The target is a bacterial protein, putative nitrogen regulatory protein P-II glnB-like protein 1. Its site spans helices, loops and a short stretch of strand, and the binder is a 118-residue nanobody. The structures and binding effects described here all come from computation, not from measurement.

Target sequence: MKMIQAIVRPEKANDVVLSLEKTGILALTRMDVMGHGRQRGIHVGTIHYAEIAKVFFMIVVENHDMDRAVNAIRIAACTGNPGDGKIFVSSLLESRTIRESGKSVASQKITDHESTPLSGKGV

Starting nanobody: QVQLVESGGGLVQPGGSLRLSCVASGFTVSSYHVNWFRQAPGKEREFVAGVGWDADDTYYADSVKGRFTVSRDDAKNTVYLQMNSLKPEDTGVYYCKREDYDIDRNLWGQGTQVTVSS

Predicted structure:
Amino acid sequence: MKMIQAIVRPEKANDVVLSLEKTGILALTRMDVMGHGRQRGIHVGTIHYAEIAKVFFMIVVENHDMDRAVNAIRIAACTGNPGDGKIFVSSLLESRTIRESGKSVASQKITDHESTPLSGKGV
Amino acid sequence: QVQLVESGGGLVQPGGSLRLSCVASGFTVSSYHVNWFRQAPGKEREFVAGVGWDADDTYYADSVKGRFTVSRDDAKNTVYLQMNSLKPEDTGVYYCKREDYDIDRNLWGQGTQVTVSS
Repeated sequence: MKMIQAIVRPEKANDVVLSLEKTGILALTRMDVMGHGRQRGIHVGTIHYAEIAKVFFMIVVENHDMDRAVNAIRIAACTGNPGDGKIFVSSLLESRTIRESGKSVASQKITDHESTPLSGKGV
Repeated sequence: QVQLVESGGGLVQPGGSLRLSCVASGFTVSSYHVNWFRQAPGKEREFVAGVGWDADDTYYADSVKGRFTVSRDDAKNTVYLQMNSLKPEDTGVYYCKREDYDIDRNLWGQGTQVTVSS
């Protein structure tokens, strides 16, 4: 598994979600964040804001989905201008769903046996 | 039992056609995104095509657009992949996958072999 962390422009965030969905990538979390980047902040009247609003995506994918997910994000988020953001990819050792009880009887392929992870369903 | 079973693979000449079936058991297929993947020998699995919750919500990899069509029959609880104008590059094991918001609950079929050669 891979962890994808993407920082993108707020006005591009919905385009990123749609781009991922159009490739069948549904599992994501997004957060509103404030970033210190090369963009140097913004001015509103005489007030200088050193931080700029961004959207942070956390996306866990299987290895075969990684390149497709990264490309979907990059294409949807890119304007060609400074401040477009960045994508980080790291290896993820495991994922556990908090609500998982094993009630569904069908174990995951990897944990078909007595390793009963406490995983939650995202409903 | 919750499972997906693919069928309809085989040997076909370039330019030929095949229709793959993905039969779902233990769940309603229209409640999920169902995607087709393929894996050539020595390569990683790659996305081919998919259908969302609405049967009209279909999406394709660039390499198959205009040649492949995904569809769903809710009465048979089955997703189809119609493959036309087949190329040697389309050779591989084709899998269907049920997508979930919880990656630990994703479900794979066993796969069906497609071979495109003269």

Numbering is sequential along each chain and follows no antibody scheme. At the outset, the binder's CDR1 meets target L26, CDR2 lies against target K22 to G24, and CDR3 reaches a mixed nonpolar and acidic surface that includes target V60, E62 and E100. Binder framework residues F37, R45 and W108 surround target H64. Each step alters the incumbent, meaning the best design so far.

Step 1 is D100→R/I103→V in CDR3. Binder D100 grazes target A27, while I103 rests on target M1, V60, V61 and E62. The variant is predicted to bind less avidly than the incumbent and is dropped. It has no reliable modelled pose. The shorter valine may underfill the nonpolar patch, although the charge reversal could also be responsible.

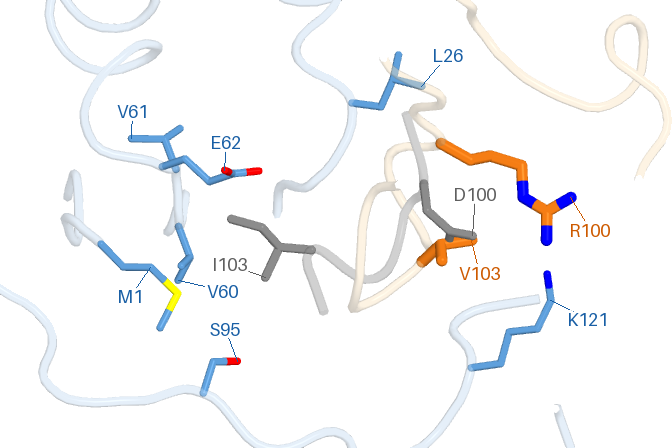
I103→V/D100→R laid onto the earlier pose near target M1, V60 and E62, with old side chains gray, new ones orange and target residues blue. Throughout, dashed lines are the polar contacts of just the one model drawn; only those that persist from model to model count as bonds in the text.

Step 2, H33→W/R105→Y, replaces a CDR1 histidine lying against target L26 and a CDR3 arginine that forms a salt bridge with target E100. In the model this binder underperforms the incumbent and is set aside. Its placement is uncertain, so contacts cannot show which change matters.

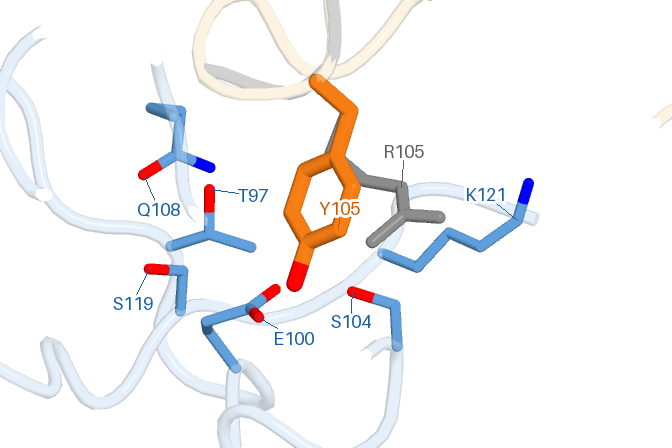
R105→Y laid onto the earlier pose, near target T97 and E100.

Step 3 is E99→P/D102→E in CDR3. Binder E99 only brushes target G24 and L26, whereas D102 hydrogen-bonds to target T97. Versus the incumbent, the pair is expected to bind worse and is not kept. No dependable structure emerges, but a longer acid at position 102 might misalign that hydrogen bond.

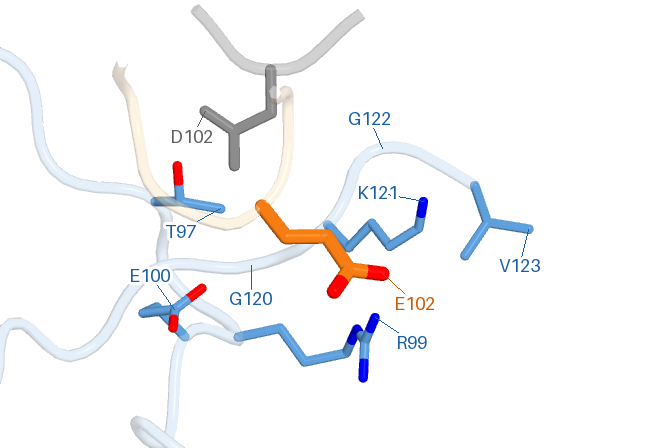
D102→E laid onto the earlier pose, beside target T97, R99 and E100.

Step 4, H33→W/Y59→L, alters the histidine on target L26 and the CDR2 tyrosine covering target K22, T23 and G24. Predicted affinity stands below that of the incumbent, which remains in place. Without a trustworthy pose, the loss goes unexplained.

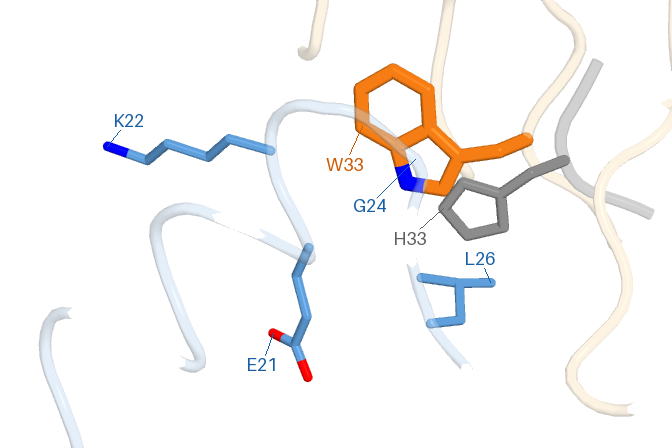
H33→W with target E21, K22, G24 and L26.

Step 5, Y59→F/I103→Y, removes the hydroxyl from that same tyrosine and enlarges the isoleucine beside target M1 and V60. The computation predicts weaker binding, and the pair is discarded. New contacts cannot be assigned, though a bulky phenol ring may fit poorly where isoleucine sits.

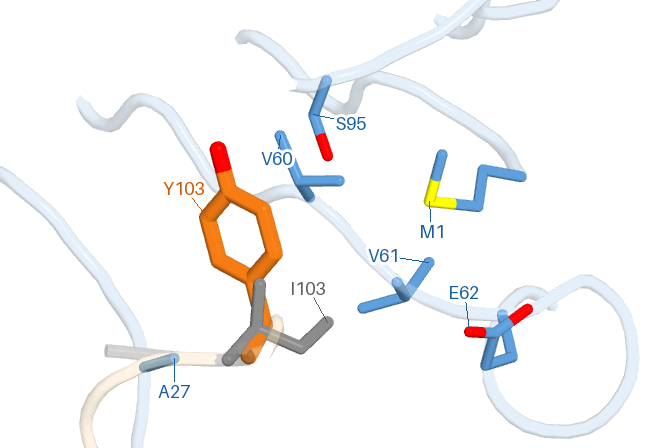
I103→Y with target M1, V60, V61 and E62.

Step 6 is D102→R/D104→H in CDR3. Binder D102 hydrogen-bonds to target T97, and D104 skims target S95, R96 and T97. The prediction is a poorer binder, so the incumbent stays. The pose is unresolved, but arginine plausibly cannot replace a short hydrogen-bond acceptor next to the threonine.

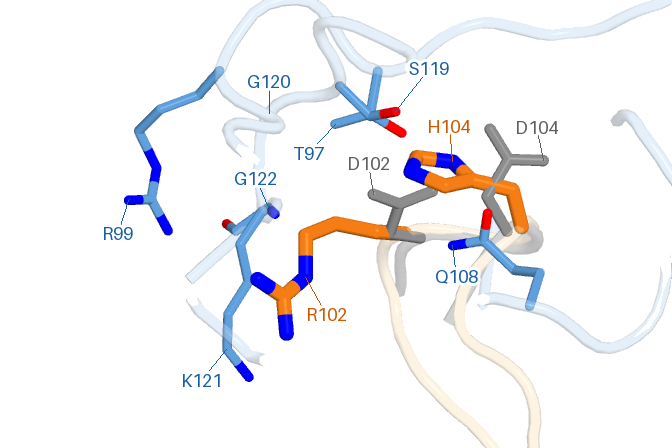
D102→R/D104→H laid onto the earlier pose, near target T97, R99 and K121.

Step 7 is N35→T/K97→Q. Binder N35, in CDR1, lightly touches target T23 and G24, and K97, in CDR3, forms salt bridges with target E62 and D65. This variant is expected to bind less avidly than the incumbent and is dropped. Although it cannot be placed reliably, neutral glutamine would forfeit the charge pairing, a likely cost.

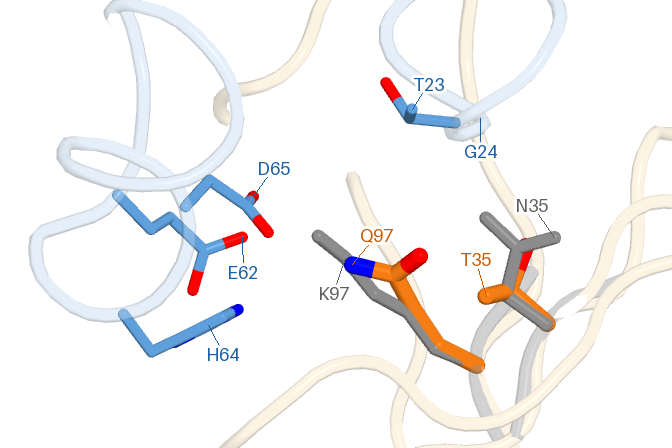
N35→T/K97→Q laid onto the earlier pose, with target T23, G24, E62 and D65.

Step 8, N35→D/D100→E, concerns two marginal contacts, the first with target T23 and G24 and the second with target A27. As modelled, the binder underperforms the incumbent, which is still the starting design. No credible pose results, and such faint original contacts do not account for the decline.

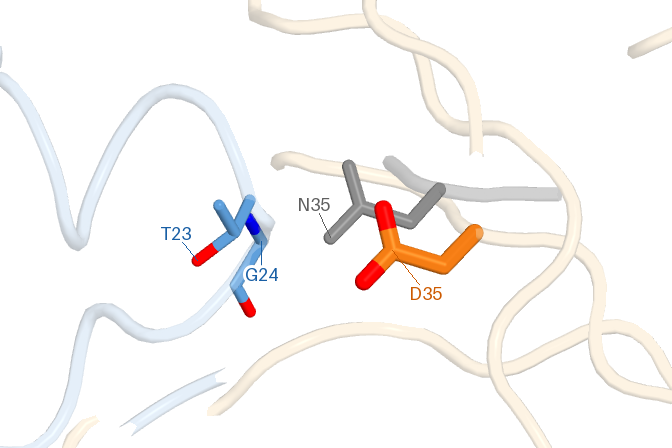
N35→D with target T23 and G24.

Step 9, E99→P/R105→Y, replaces the glutamate bordering target G24 and L26 and the arginine paired with target E100. Versus the incumbent, it is predicted to bind better, and both changes are carried forward. Binder P99 now sits against target L26, while Y105 lies on target T97 and E100 and hydrogen-bonds to target R99 and E100. The pose shifts, and binder Y59 leaves target G24. Proline probably suits the leucine better than a charged side chain does, and tyrosine offers both packing and polar bonding. Each change lost earlier with a different partner, so neither can be credited alone.

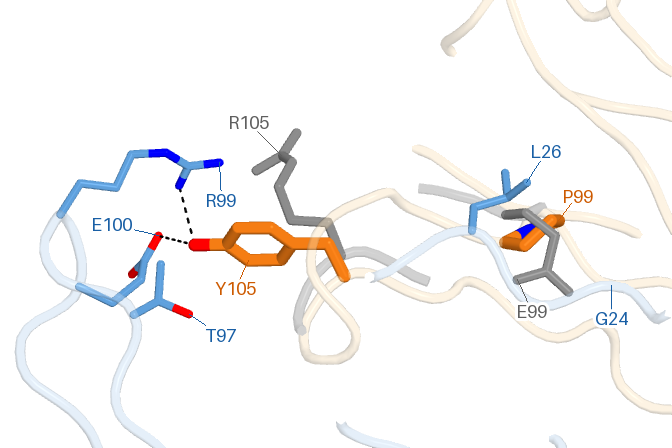
E99→P/R105→Y with the old binder laid onto the new pose, near target L26, T97, R99 and E100.

Step 10 is Y59→F/I103→M. In the new incumbent, Y59 leans on target K22, and I103 on target V60 and V61. Computed affinity stands far below that of the incumbent, and the pair is rejected. No firm pose is obtained. Flexible methionine may fit less snugly than isoleucine, but Y59→F is shared with step 5 and could contribute to both losses.

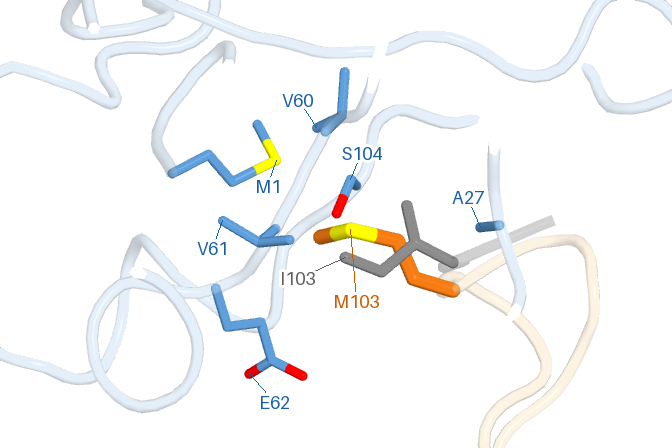
I103→M with target M1, A27, V60 and V61.

Step 11, I103→T/N106→M, changes the isoleucine on those two target valines and a CDR3 asparagine just within reach of target E62. Binding is predicted to weaken greatly, so the incumbent is retained. The geometry is uncertain, but polar threonine is probably a poor partner for the valines, and methionine lacks asparagine's capacity to donate a hydrogen bond.

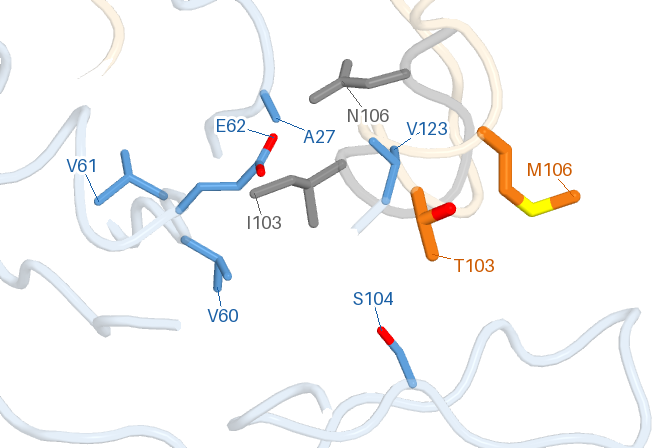
I103→T/N106→M laid onto the earlier pose, near target V60, V61 and E62.

Step 12, H33→S/P99→V, replaces two binder residues that both press on target L26. The expected result is a far poorer binder than the incumbent, and it is not kept. With no reliable structure, one possibility is that removing both rings uncovers the leucine and loosens CDR3.

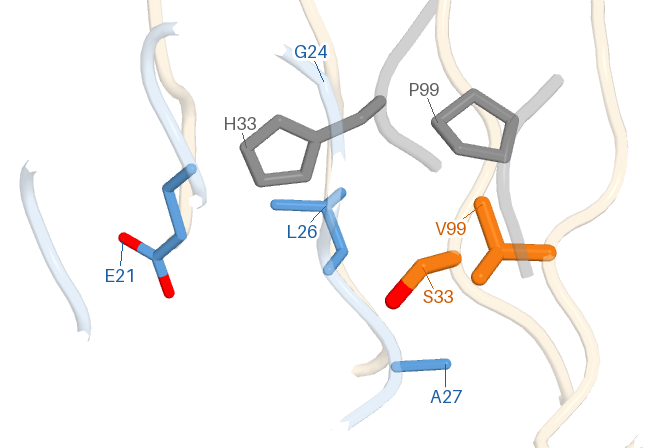
H33→S/P99→V with target G24, L26 and A27.

Step 13 is D100→S/D104→S. Binder D100 grazes target L26 and A27, and D104 hydrogen-bonds to the target's T97 and S104. The variant is predicted to bind more avidly than the incumbent and replaces it. Binder S100 remains peripheral, and binder S104 keeps the bond to target T97. The pose moves, taking binder I103 off target V61. The contacts do not explain the gain, though shedding two negative charges may ease the approach to an acidic surface.

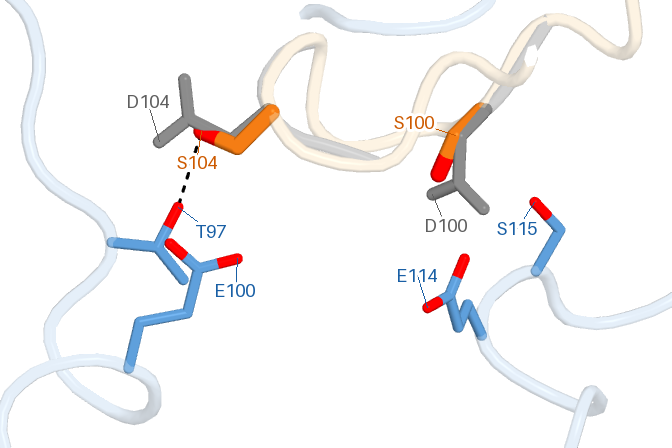
D100→S/D104→S with the old binder laid onto the new pose, near target T97, E100 and E114.

Step 14 is H33→W/N35→G in CDR1, where H33 contacts target L26 and N35 scarcely reaches target G24. In the model this binder outperforms the incumbent, and both changes are kept. W33 hydrogen-bonds to the backbone of target K22 and covers target T23 and G24, while G35 makes no lasting contact.

As the pose shifts, binder Y32 meets target P117, and binder E44 and K97 gain hydrogen bonds to target N63 and H64, respectively. Binder F37 leaves target R68, and binder D57 loses a salt bridge with target K22. Tryptophan featured in losing pairs at steps 2 and 4, so its value seems to depend on context, perhaps on room made by glycine or on the remodelled CDR3.

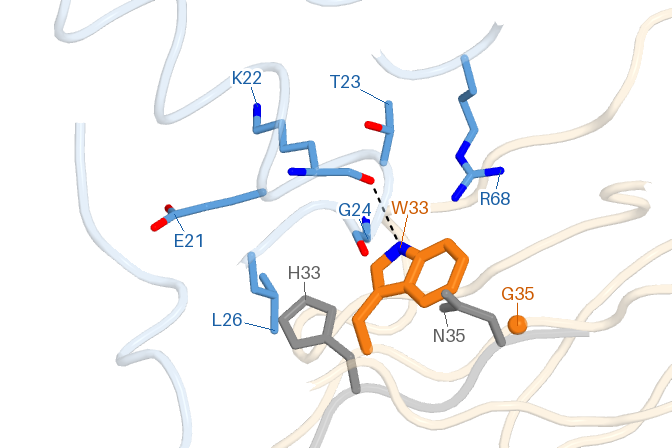
H33→W/N35→G with target K22, T23, G24 and L26.

Step 15 is D57→N/Y59→L in CDR2. Both old residues touch target K22, and the tyrosine also touches target T23. Predicted affinity stands above that of the incumbent, and the pair is adopted. N57 stays against target K22 and hydrogen-bonds to its backbone, while L59 settles on target T23 and R68. An amide can donate a hydrogen bond where a carboxylate cannot, which may explain part of the gain. Leucine, part of a losing pair at step 4, is at least tolerated here.

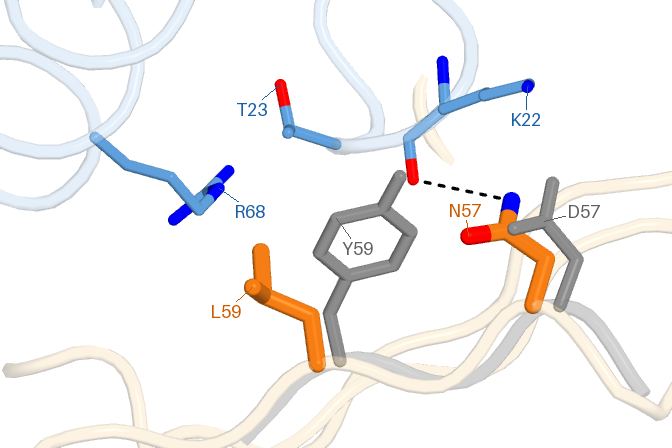
D57→N/Y59→L with target K22, T23 and R68.

Step 16, W33→F/R98→K, replaces the tryptophan bonded to the target K22 backbone and a CDR3 arginine paired with target D112. The computation predicts weaker binding, and the incumbent stays. F33 lies along target K22 to G24 without the hydrogen bond, and K98 preserves the salt bridge. Binder Y32 and W53 gain contact with target L26 and K22, respectively, but binder D102 loses its bond to target T97, and binder K97 nears the like charge of target R68. The missing indole NH is a plausible cause, although it is not isolated.

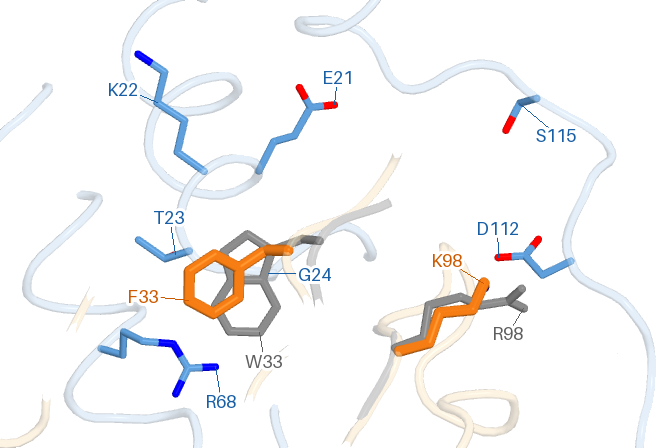
W33→F/R98→K with target K22, T23, G24 and D112.

Step 17, W33→R/N57→R, puts arginine at two binder positions that hydrogen-bond to the target K22 backbone. The prediction is a far poorer binder than the incumbent, and the pair is discarded. No convincing pose is found. Two long, positive side chains may disrupt those bonds and be repelled by the lysine.

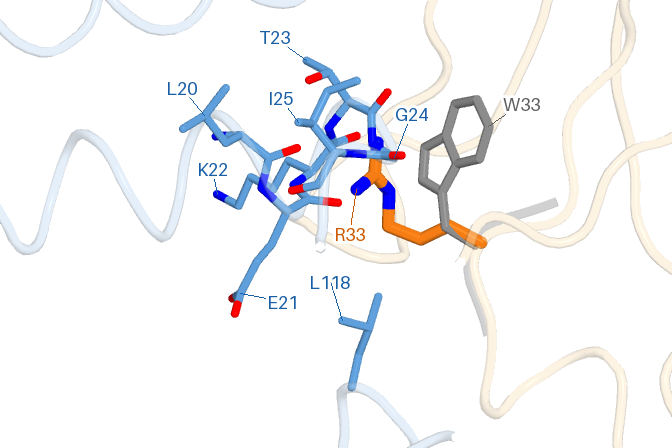
W33→R laid onto the earlier pose, near target E21, K22, T23 and G24.

The best design overall is the one from step 15, carrying H33→W/N35→G/D57→N/Y59→L/E99→P/D100→S/D104→S/R105→Y. It is predicted to bind far better than the starting nanobody, and its interface is modelled with confidence.

Final nanobody: QVQLVESGGGLVQPGGSLRLSCVASGFTVSSYWVGWFRQAPGKEREFVAGVGWDADNTLYADSVKGRFTVSRDDAKNTVYLQMNSLKPEDTGVYYCKRPSYDISYNLWGQGTQVTVSS

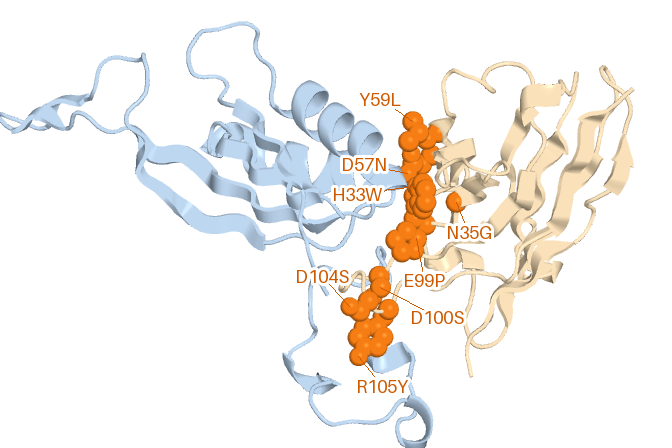
The whole final complex, with the target pale blue, the binder pale orange and side chains that differ from the start as orange spheres.

The predictions favor a binder that offers neutral hydrogen-bond donors, W33 and N57, to the backbone of target K22, and nonpolar surface to the neighbouring patches: L59 on target T23, P99 and Y101 on target L26, and I103 on target M1 and V60. Around target T97 and E100 they favor short polar side chains at binder positions 102 and 104, with tyrosine at 105. Positive charge belongs where it has a partner, as binder K97 does in target E62 and D65 and binder R98 does in target D112, while the framework aromatics F37 and W108 cover target H64.

The predictions disfavor variants that replace binder I103, neutralize K97, lengthen D102, put phenylalanine at position 59 or bring arginines up to target K22. Because every change is tested in a pair, and several fare differently in another setting, these preferences apply most securely in combination.